Interviewer: The target is RNA pyrophosphohydrolase from Streptococcus, with this sequence: MNIYTIQHDRIKEENPYSVWLRDELIEDDLSFGEALYWTFRELQKWVQFGYLTQEQADAIRGDVQAYNEFVSRLSEV

The starting antibody Fv, numbered sequentially along each chain, is: VH: QVQLQESGAGLVKPSETLSLTCGVAGGSVGVFAWSWIRQPPGKGLEWIGEISPFERTKYNPSLKSRVTISVDTSKSQFSLKLSSVTAADTAVYYCARVLRTRSRSRAFIYWGQGTLVTVSS VL: DIQMTQSPSILSASVGDRVTITCRASQSIGTALAWYQQKPGKAPTLVIYDANTLQSGVPSRFSGTESGTEFTLTISSLQPDDFATYYCQQSQSDPLTFGQGTKLEIK

Predicted structure:
Amino acid sequence: MNIYTIQHDRIKEENPYSVWLRDELIEDDLSFGEALYWTFRELQKWVQFGYLTQEQADAIRGDVQAYNEFVSRLSEV
Amino acid sequence: QVQLQESGAGLVKPSETLSLTCGVAGGSVGVFAWSWIRQPPGKGLEWIGEISPFERTKYNPSLKSRVTISVDTSKSQFSLKLSSVTAADTAVYYCARVLRTRSRSRAFIYWGQGTLVTVSS
Amino acid sequence: DIQMTQSPSILSASVGDRVTITCRASQSIGTALAWYQQKPGKAPTLVIYDANTLQSGVPSRFSGTESGTEFTLTISSLQPDDFATYYCQQSQSDPLTFGQGTKLEIK
């Protein structure tokens, strides 16, 4: 099962987010809103598979760093 | 493992629209970038275009006014439409998954088997 | 558009030979180059990306090098399975473009 991470280029002023699967670039030049859409879709997938509750997903919705911390624990297993 | 399968009519009349669908198994069609590439019989490869998440498209300028690539996530498919075809559009058409690397280059990591489309009256 | 010119167009070789196929870009493309192998009646398969990175499952006898705008694909000891047509492809700028191909055939 694929685990996607969000990279935030803090130097880049416009569309500073990208989505990665390990070393593969999945999407680049994302706005904050587009990055959040990615996290929302992925969190709903992980809720469906039982890796977190909907309440846990809602608590980290809107927080790219919290999303990345959650999925990093999945990849270390 | 990702598997790709082209489908559509193998014969198209001149001036009509070529329409192909690529079925995607073993991967999410809404997550990756997907491309169409064609190869006229006995000739080299020509990139047609690609579609990426948020339905962002890129088309070869040589075909741009005639090409539409779209995705249907509910059917796990993406599609090619090429309008106003001529004999020059006769080719084997491939669908492929785009690999975008850490250096931001693009390659075609998985290919369908290809389908011949002949444009003839 | 960036033109990719391959040489030779046809290469005759024997099993066990070391073979080199060359691809030259009409302008700088950095490392944005891939190599494909295509057998008759089949789709291309990815051999190398980023100029010199082997795709998973590709035998280590395949390698790629870059010098300026000239790129090479080398097969260190040719095997029967390696007789095919090889294409390079650049992705530095759109449209993505391929070389015209090199047919590697049995001597």
């Amino acid at each position: 099962m694929n685990i996607y991470t969000i990279q935030h280029d803090r130097i880049k002023e416009e569309n500073p987010y990208s989505v990665w699967l390990r070393d593969e670039l999945i999407e680049d030049d994302l706005s904050f809103g587009e990055a959040l859409y990615w996290t929302f879709r992925e969190l709903q997938k992980w809720v469906q598979f039982g890796y977190l509750t909907q309440e846990q997903a809602d608590a980290i919705r809107g927080d790219v760093q919290a999303y990345n911390e959650f999925v990093s624990r999945l990849s270390e297993v | 493992q990702v598997q790709l399968q082209e489908s559509g009519a193998g014969l198209v009349k001149p001036s009509e629209t070529l329409s192909l669908t690529c079925g995607v198994a073993g991967g999410s069609v809404g997550v990756f970038a997907w491309s169409w590439i064609r190869q006229p019989p006995g000739k080299g490869l020509e990139w047609i275009g690609e579609i990426s998440p948020f339905e962002r498209t890129k088309y070869n300028p040589s075909l741009k006014s005639r090409v539409t690539i779209s995705v249907d996530t509910s059917k796990s498919q993406f599609s090619l439409k090429l309008s106003s075809v001529t004999a020059a559009d006769t080719a084997v058409y491939y669908c492929a998954r785009v690999l975008r690397t850490r250096s931001r280059s693009r390659a075609f990591i998985y290919w369908g088997q290809g389908t011949l489309v002949t444009v003839s009256s | 558009d960036i033109q990719m010119t391959q040489s030779p167009s046809i290469l005759s070789a024997s099993v066990g030979d070391r073979v080199t196929i060359t691809c030259r870009a009409s302008q700088s493309i950095g490392t944005a180059l891939a190599w494909y192998q295509q057998k008759p009646g089949k789709a291309p398969t990815l051999v190398i990306y980023d100029a010199n990175t082997l795709q998973s499952g590709v035998p280590s006898r395949f390698s790629g090098t870059e010098s300026g705008t000239e790129f090479t694909l080398t097969i260190s000891s040719l095997q029967p399975d390696d007789f095919a047509t090889y294409y390079c492809q650049q992705s530095q700028s759109d449209p993505l473009t391929f070389g015209q191909g090199t047919k590697l055939e049995i001597k």

Designer: All structures and binding outcomes here come from computed models of the complex, not from measurements.

Interviewer: The first round is VH V31I/R104G. What's the effect on binding, in brief?

Designer: Strongly negative, by prediction. In the starting design, our reference, VH V31 rests against target Y4 and W38, while VH R104 lies against target L25 and forms a salt bridge with D28. The variant has no reliable placement. Glycine removes the side chain behind that salt bridge, a plausible cost, but isoleucine may contribute too.

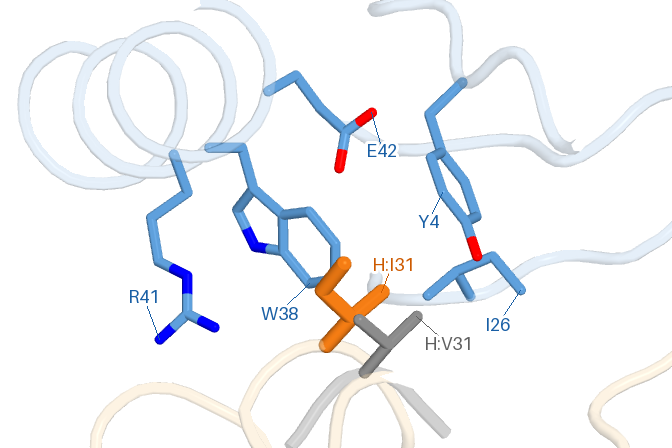
VH V31I, with the old side chain gray, the new one orange, and target Y4, I26, W38, R41 and E42 blue. Only one of the repeated predictions is pictured each time, with dashes for its possible hydrogen bonds; only those that persist from model to model count as bonds in the text.

Interviewer: Imagine the reference with only VH G30Y/R104L changed. How would its affinity compare?

Designer: Predicted affinity is lower. VH G30 only grazes target R41 in the reference, and the variant's binding position is uncertain. Leucine at VH 104 could preserve nonpolar contact with target L25, but cannot pair with D28. Losing that charge may matter, though the tyrosine's effect cannot be separated out.

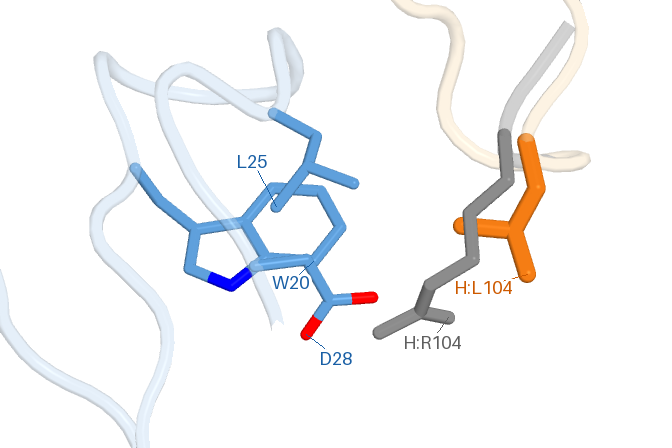
VH R104L beside target W20, L25 and D28.

Interviewer: What does VH R56N do to binding?

Designer: It is predicted to weaken it. VH R56, in CDR-H2, forms salt bridges with target E27 and E34, and no dependable complex emerges with asparagine. A shorter, neutral side chain probably serves this acidic patch poorly.

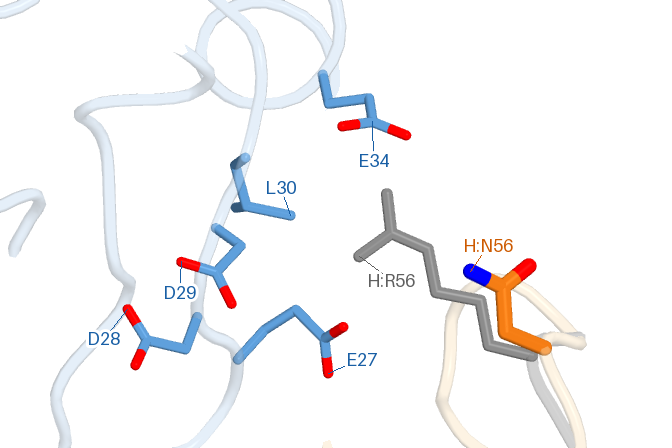
VH R56N laid onto the reference pose, with target E27, D28, D29, L30 and E34.

Interviewer: Would you label VH R56K a gain, a loss or neutral?

Designer: A predicted gain, and it becomes the reference. Lysine keeps the salt bridge to target E34, gives up the one to E27, and hydrogen-bonds to the D29 backbone. Target E27 now makes a hydrogen bond with VH S52 and a backbone hydrogen bond with VH F54, while VH P53 shifts its packing from target E27 to I26. The benefit may come from keeping the charge while the loop settles differently.

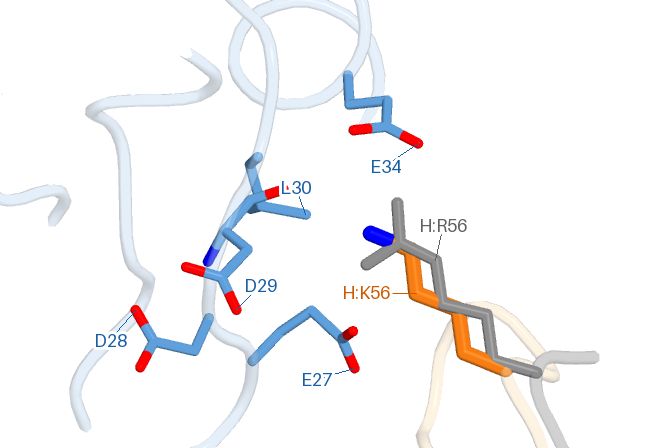
VH R56K near target E27, D29 and E34.

Interviewer: What's the effect of VH R100W/R104Y?

Designer: Negative, in the model. Both CDR-H3 arginines lie against target L25 in the reference, with VH R100 bonding to it backbone to backbone and VH R104 pairing with target D28. The variant docks differently: VH W100 meets target W46, F49 and Y51, hydrogen-bonding to Y51, and VH Y104 meets target K45, Q48 and F49. This new packing apparently does not make up for leaving the acidic site.

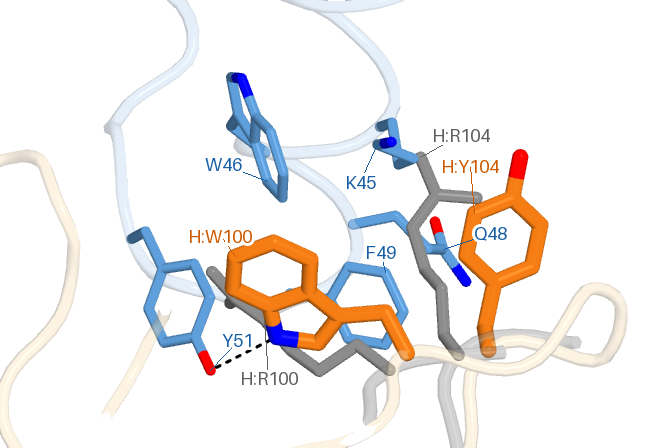
VH R100W/R104Y, with the old binder laid onto the new pose near target K45, W46, Q48, F49 and Y51.

Interviewer: Suppose the only difference is VL I29V. How does affinity compare?

Designer: It is expected to be comparable, so the reference stays. Neither side chain at this CDR-L1 position makes lasting contact with the target, which fits the lack of effect.

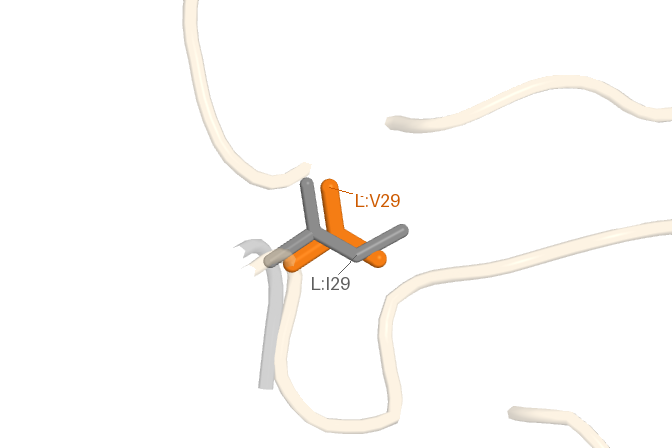
VL I29V, with no target residue close enough to draw.

Interviewer: What does VH F32S/P53A do?

Designer: It strengthens predicted binding, and both substitutions carry forward. VH F32 had rested on target L21 and I26, whereas serine makes no consistent contact. At VH 53, alanine trades proline's packing against target I26 for a backbone hydrogen bond with E27. VH G30 also gains a backbone hydrogen bond with target R41. Unlike proline, alanine has a backbone NH to donate, which could explain the gain, but neither substitution is tested alone.

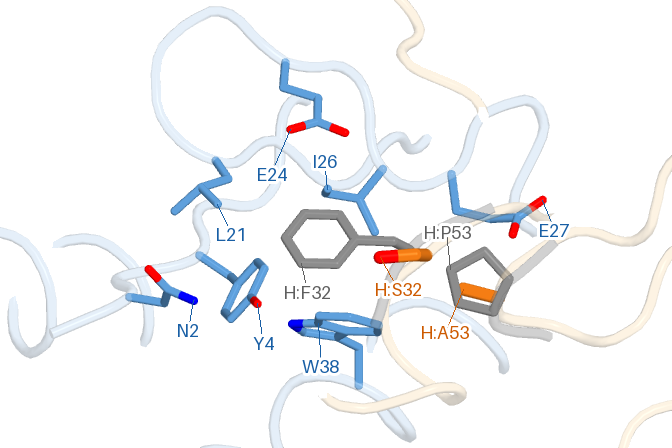
VH F32S/P53A among target L21, I26, E27 and W38.

Interviewer: Gain, loss or neutral for VH G30E/T101S?

Designer: A large computed loss. VH E30 replaces glycine's backbone bond to target R41 with packing and a salt bridge, while VH 101 only brushes target W20, D23 and L25 either way. Meanwhile, VH S52 and F54 lose their contacts with target E27. The new charge pair may come at the expense of the CDR-H2 fit, although the serine's share is unknown.

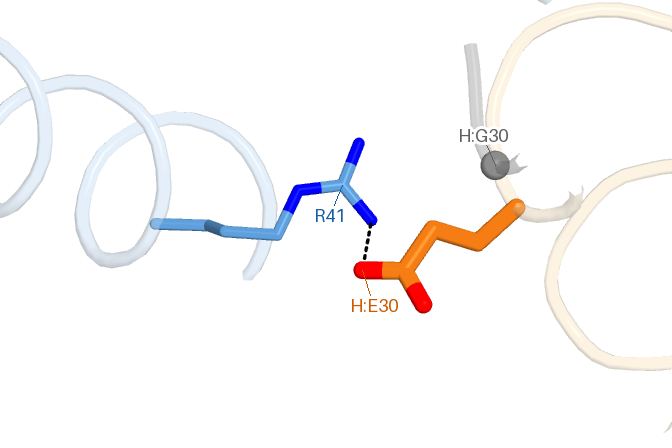
VH G30E beside target R41.

Interviewer: In brief, what's the effect of VH V31I/E55G?

Designer: Strongly negative, as modelled. VH I31 keeps valine's contact with target W38 but not Y4, and the bond between VH G30 and target R41 disappears. VH 55 has no persistent target contact before or after. Isoleucine may fit CDR-H1 poorly, or glycine may loosen CDR-H2.

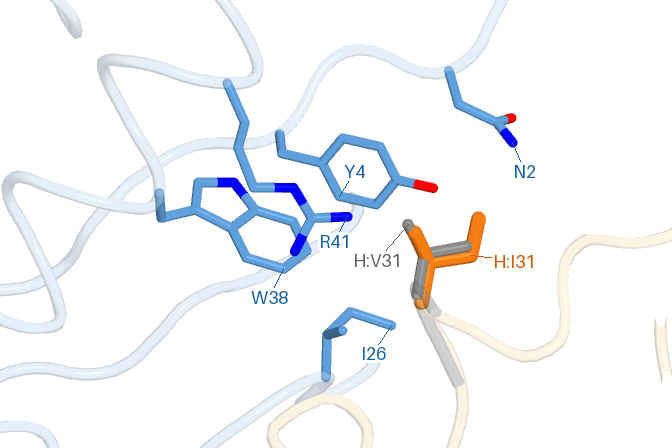
VH V31I near target Y4, W38 and R41.

Interviewer: Picture the reference with just VH S52D. Where would its affinity stand?

Designer: Far lower, by prediction. VH S52 hydrogen-bonds to target E27, and the variant finds no convincing placement. Aspartate would put a negative charge beside that glutamate in place of a hydrogen-bond donor, so repulsion is a likely cause.

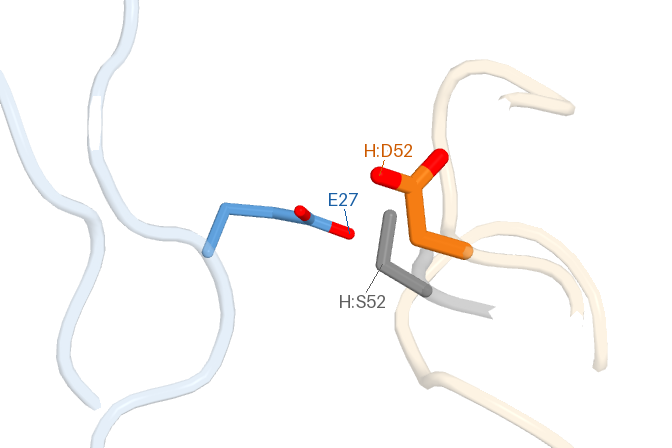
VH S52D beside target E27.

Interviewer: What does VH L99D/R100F do to binding?

Designer: It sharply weakens modelled binding, leaving no trustworthy pose. In the reference, VH L99 leans on target E24. VH R100 packs and pairs backbones with target L25, hydrogen-bonds to the I26 backbone and forms a salt bridge with E27. Adding an acid while removing a base probably makes CDR-H3 a poor match for this acidic strand.

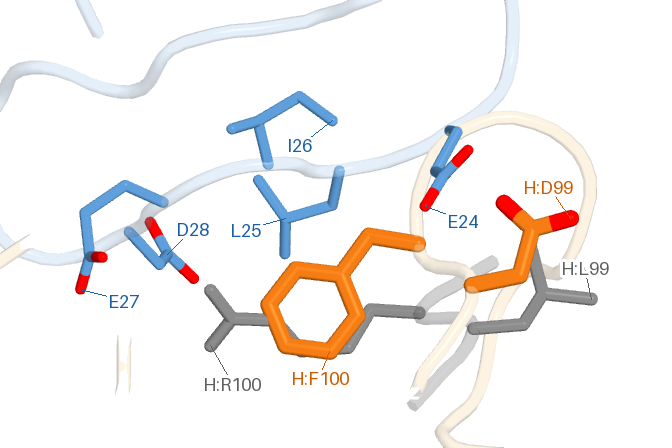
VH L99D/R100F laid onto the reference pose, along target E24 through D28.

Interviewer: How would you label VH V31W/R102N?

Designer: A large predicted loss. Tryptophan at VH 31 touches target W38 and R41, leaving Y4. Asparagine at VH 102 still meets target W20, but loses arginine's hydrogen bond to the R22 backbone, along with the backbone pairing and salt bridge to D23. VH R100 also switches its salt bridge from target E27 to D28. Either substitution could account for the drop.

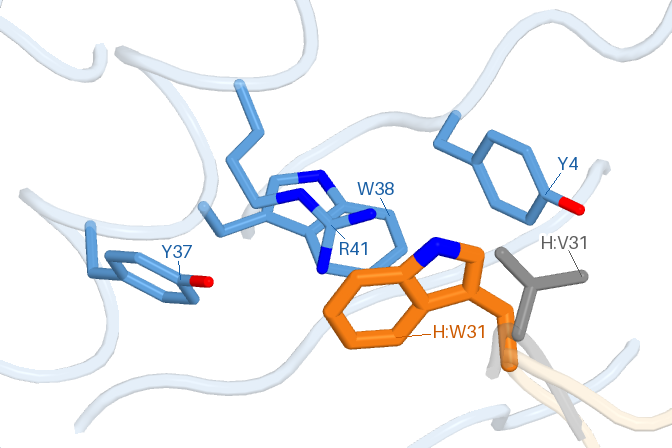
VH V31W among target Y4, Y37, W38 and R41.

Interviewer: What's the effect of VH K56R/VL T53K?

Designer: Positive, by prediction, and this becomes the reference. VH K56 by now holds only target E34. Arginine bridges target E27 and E34 and hydrogen-bonds to the D28 and D29 backbones. VL 53 makes no sustained contact either way, so arginine is the likelier contributor, though the added VL charge could help at a distance. Since lysine does better earlier, the preference at VH 56 may depend on the intervening VH F32S/P53A.

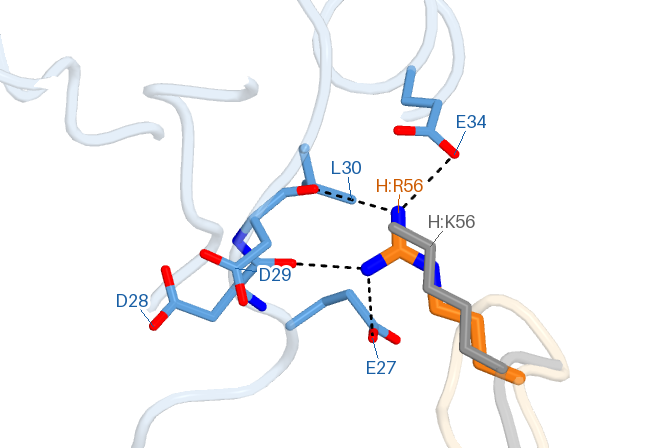
VH K56R with target E27, D28, D29, L30 and E34.

Interviewer: Imagine changing only VH L99G. How would affinity compare?

Designer: It is expected to be much lower. VH L99 sits against target E24, and with glycine the binder cannot be placed with any certainty. Leucine may both supply packing and steady CDR-H3, whereas glycine leaves a gap and a more flexible backbone.

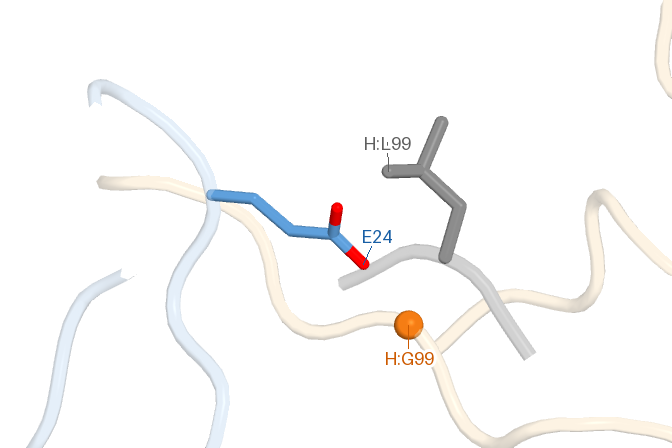
VH L99G beside target E24.

Interviewer: What does VL D94T do?

Designer: Nothing notable; predicted binding holds steady, and the reference stays. Neither residue at this CDR-L3 position engages the target consistently, so removing the charge seems to matter little.

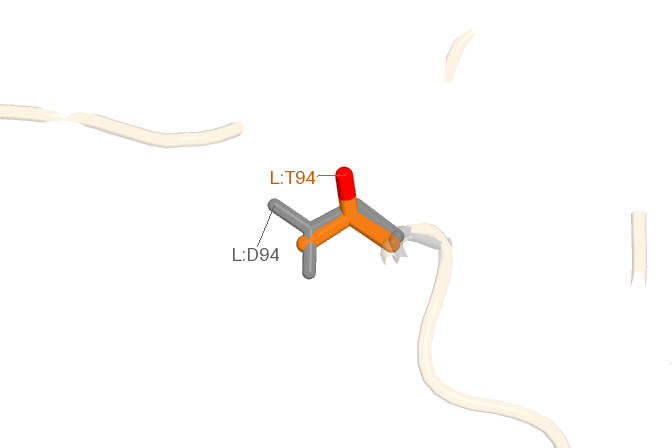
VL D94T, with no target residue near enough to show.

Interviewer: Is VH V31G/R56K a gain, a loss or neutral?

Designer: A computed loss. Glycine at VH 31 makes a backbone hydrogen bond with target Y4 but gives up valine's packing against Y4 and W38, and VH A53 now touches target W38. Lysine at VH 56 retains only the salt bridge to target E34. Both sites lose contacts, so both may contribute.

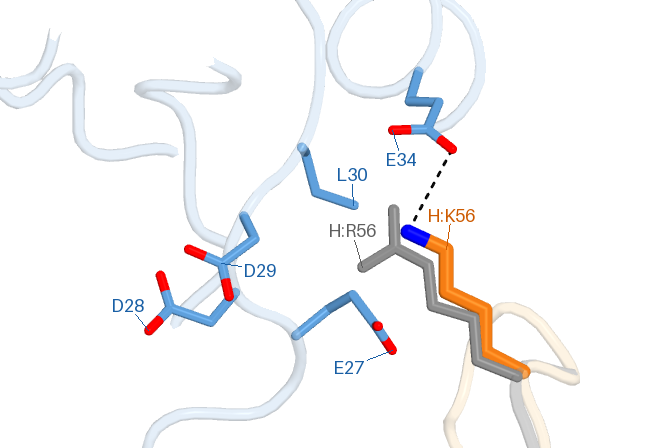
VH R56K near target E27, D28, D29 and E34.

Interviewer: What's the effect of VH L99N/R102A?

Designer: Strongly negative in the prediction, with no well-defined complex. Asparagine replaces the leucine that lies against target E24, and alanine removes the long, charged side chain reaching target W20, R22 and D23. That probably undermines the hold of CDR-H3, though the damage cannot be apportioned.

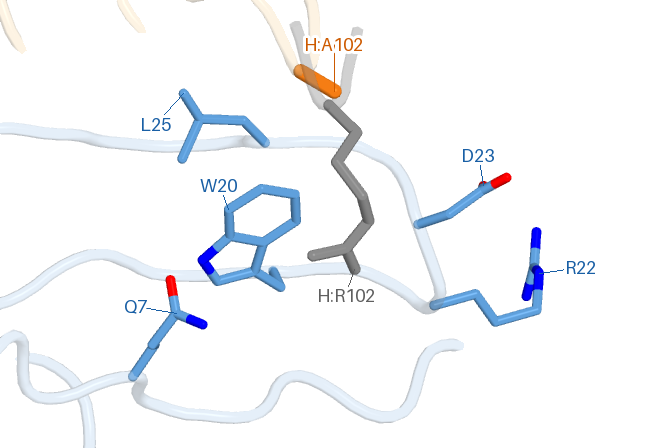
VH R102A among target Q7, W20, R22, D23 and L25.

Interviewer: If only VH A53K differs from the reference, how does affinity compare?

Designer: Predicted affinity is far lower. VH A53 makes a backbone hydrogen bond with target E27, and the variant has no reliable docking position. Lysine can offer the same backbone NH and a seemingly suitable charge, so the likely problem is size, at a position that accommodates compact proline and alanine.

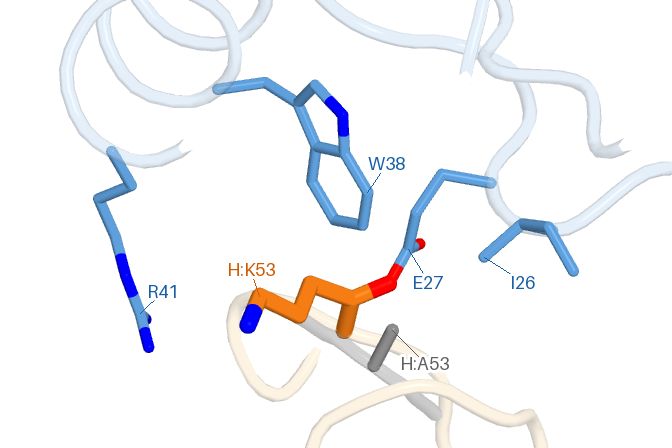
VH A53K near target I26, E27, W38 and R41.

Interviewer: Which design comes out best overall?

Designer: The one carrying VH F32S/P53A and VL T53K, with VH 56 back at its original arginine. It is predicted to bind far better than the start, with moderate confidence in the modelled interface. Its sequence is: VH: QVQLQESGAGLVKPSETLSLTCGVAGGSVGVSAWSWIRQPPGKGLEWIGEISAFERTKYNPSLKSRVTISVDTSKSQFSLKLSSVTAADTAVYYCARVLRTRSRSRAFIYWGQGTLVTVSS VL: DIQMTQSPSILSASVGDRVTITCRASQSIGTALAWYQQKPGKAPTLVIYDANKLQSGVPSRFSGTESGTEFTLTISSLQPDDFATYYCQQSQSDPLTFGQGTKLEIK

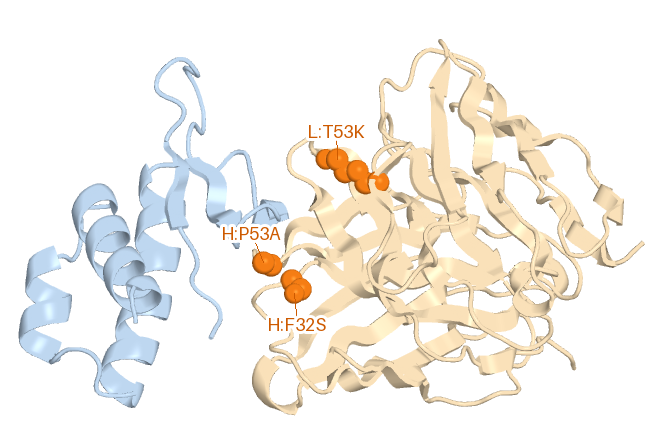
The whole final complex, with the target pale blue, the binder pale orange, and side chains that differ from the start as orange spheres.

Interviewer: What does this target want from a binder?

Designer: The predictions favor positive charges and hydrogen bonds along the target's acidic stretch from D23 to E34, all supplied by VH. In CDR-H3, they favor VH R97, R102 and R104 facing target E24, D23 and D28 respectively, VH R100 pairing backbones with target L25, and leucine at VH 99. The support for those arginines comes from contacts and, except for VH R97, paired substitutions.

In CDR-H2, they favor a neutral donor at VH S52 and a small residue at VH A53, both engaging target E27. VH 56 needs a positive side chain, with the choice of arginine or lysine apparently depending on its surroundings. Nonpolar contact comes from compact VH V31 against target Y4 and W38, and from aromatic VH F54, never varied, against target L30 and W38.

The predictions argue against an acid at VH 52, bulk at VH 53, a neutral residue at VH 56, glycine at VH 99 and, less directly, resizing VH 31 or stripping arginines from CDR-H3.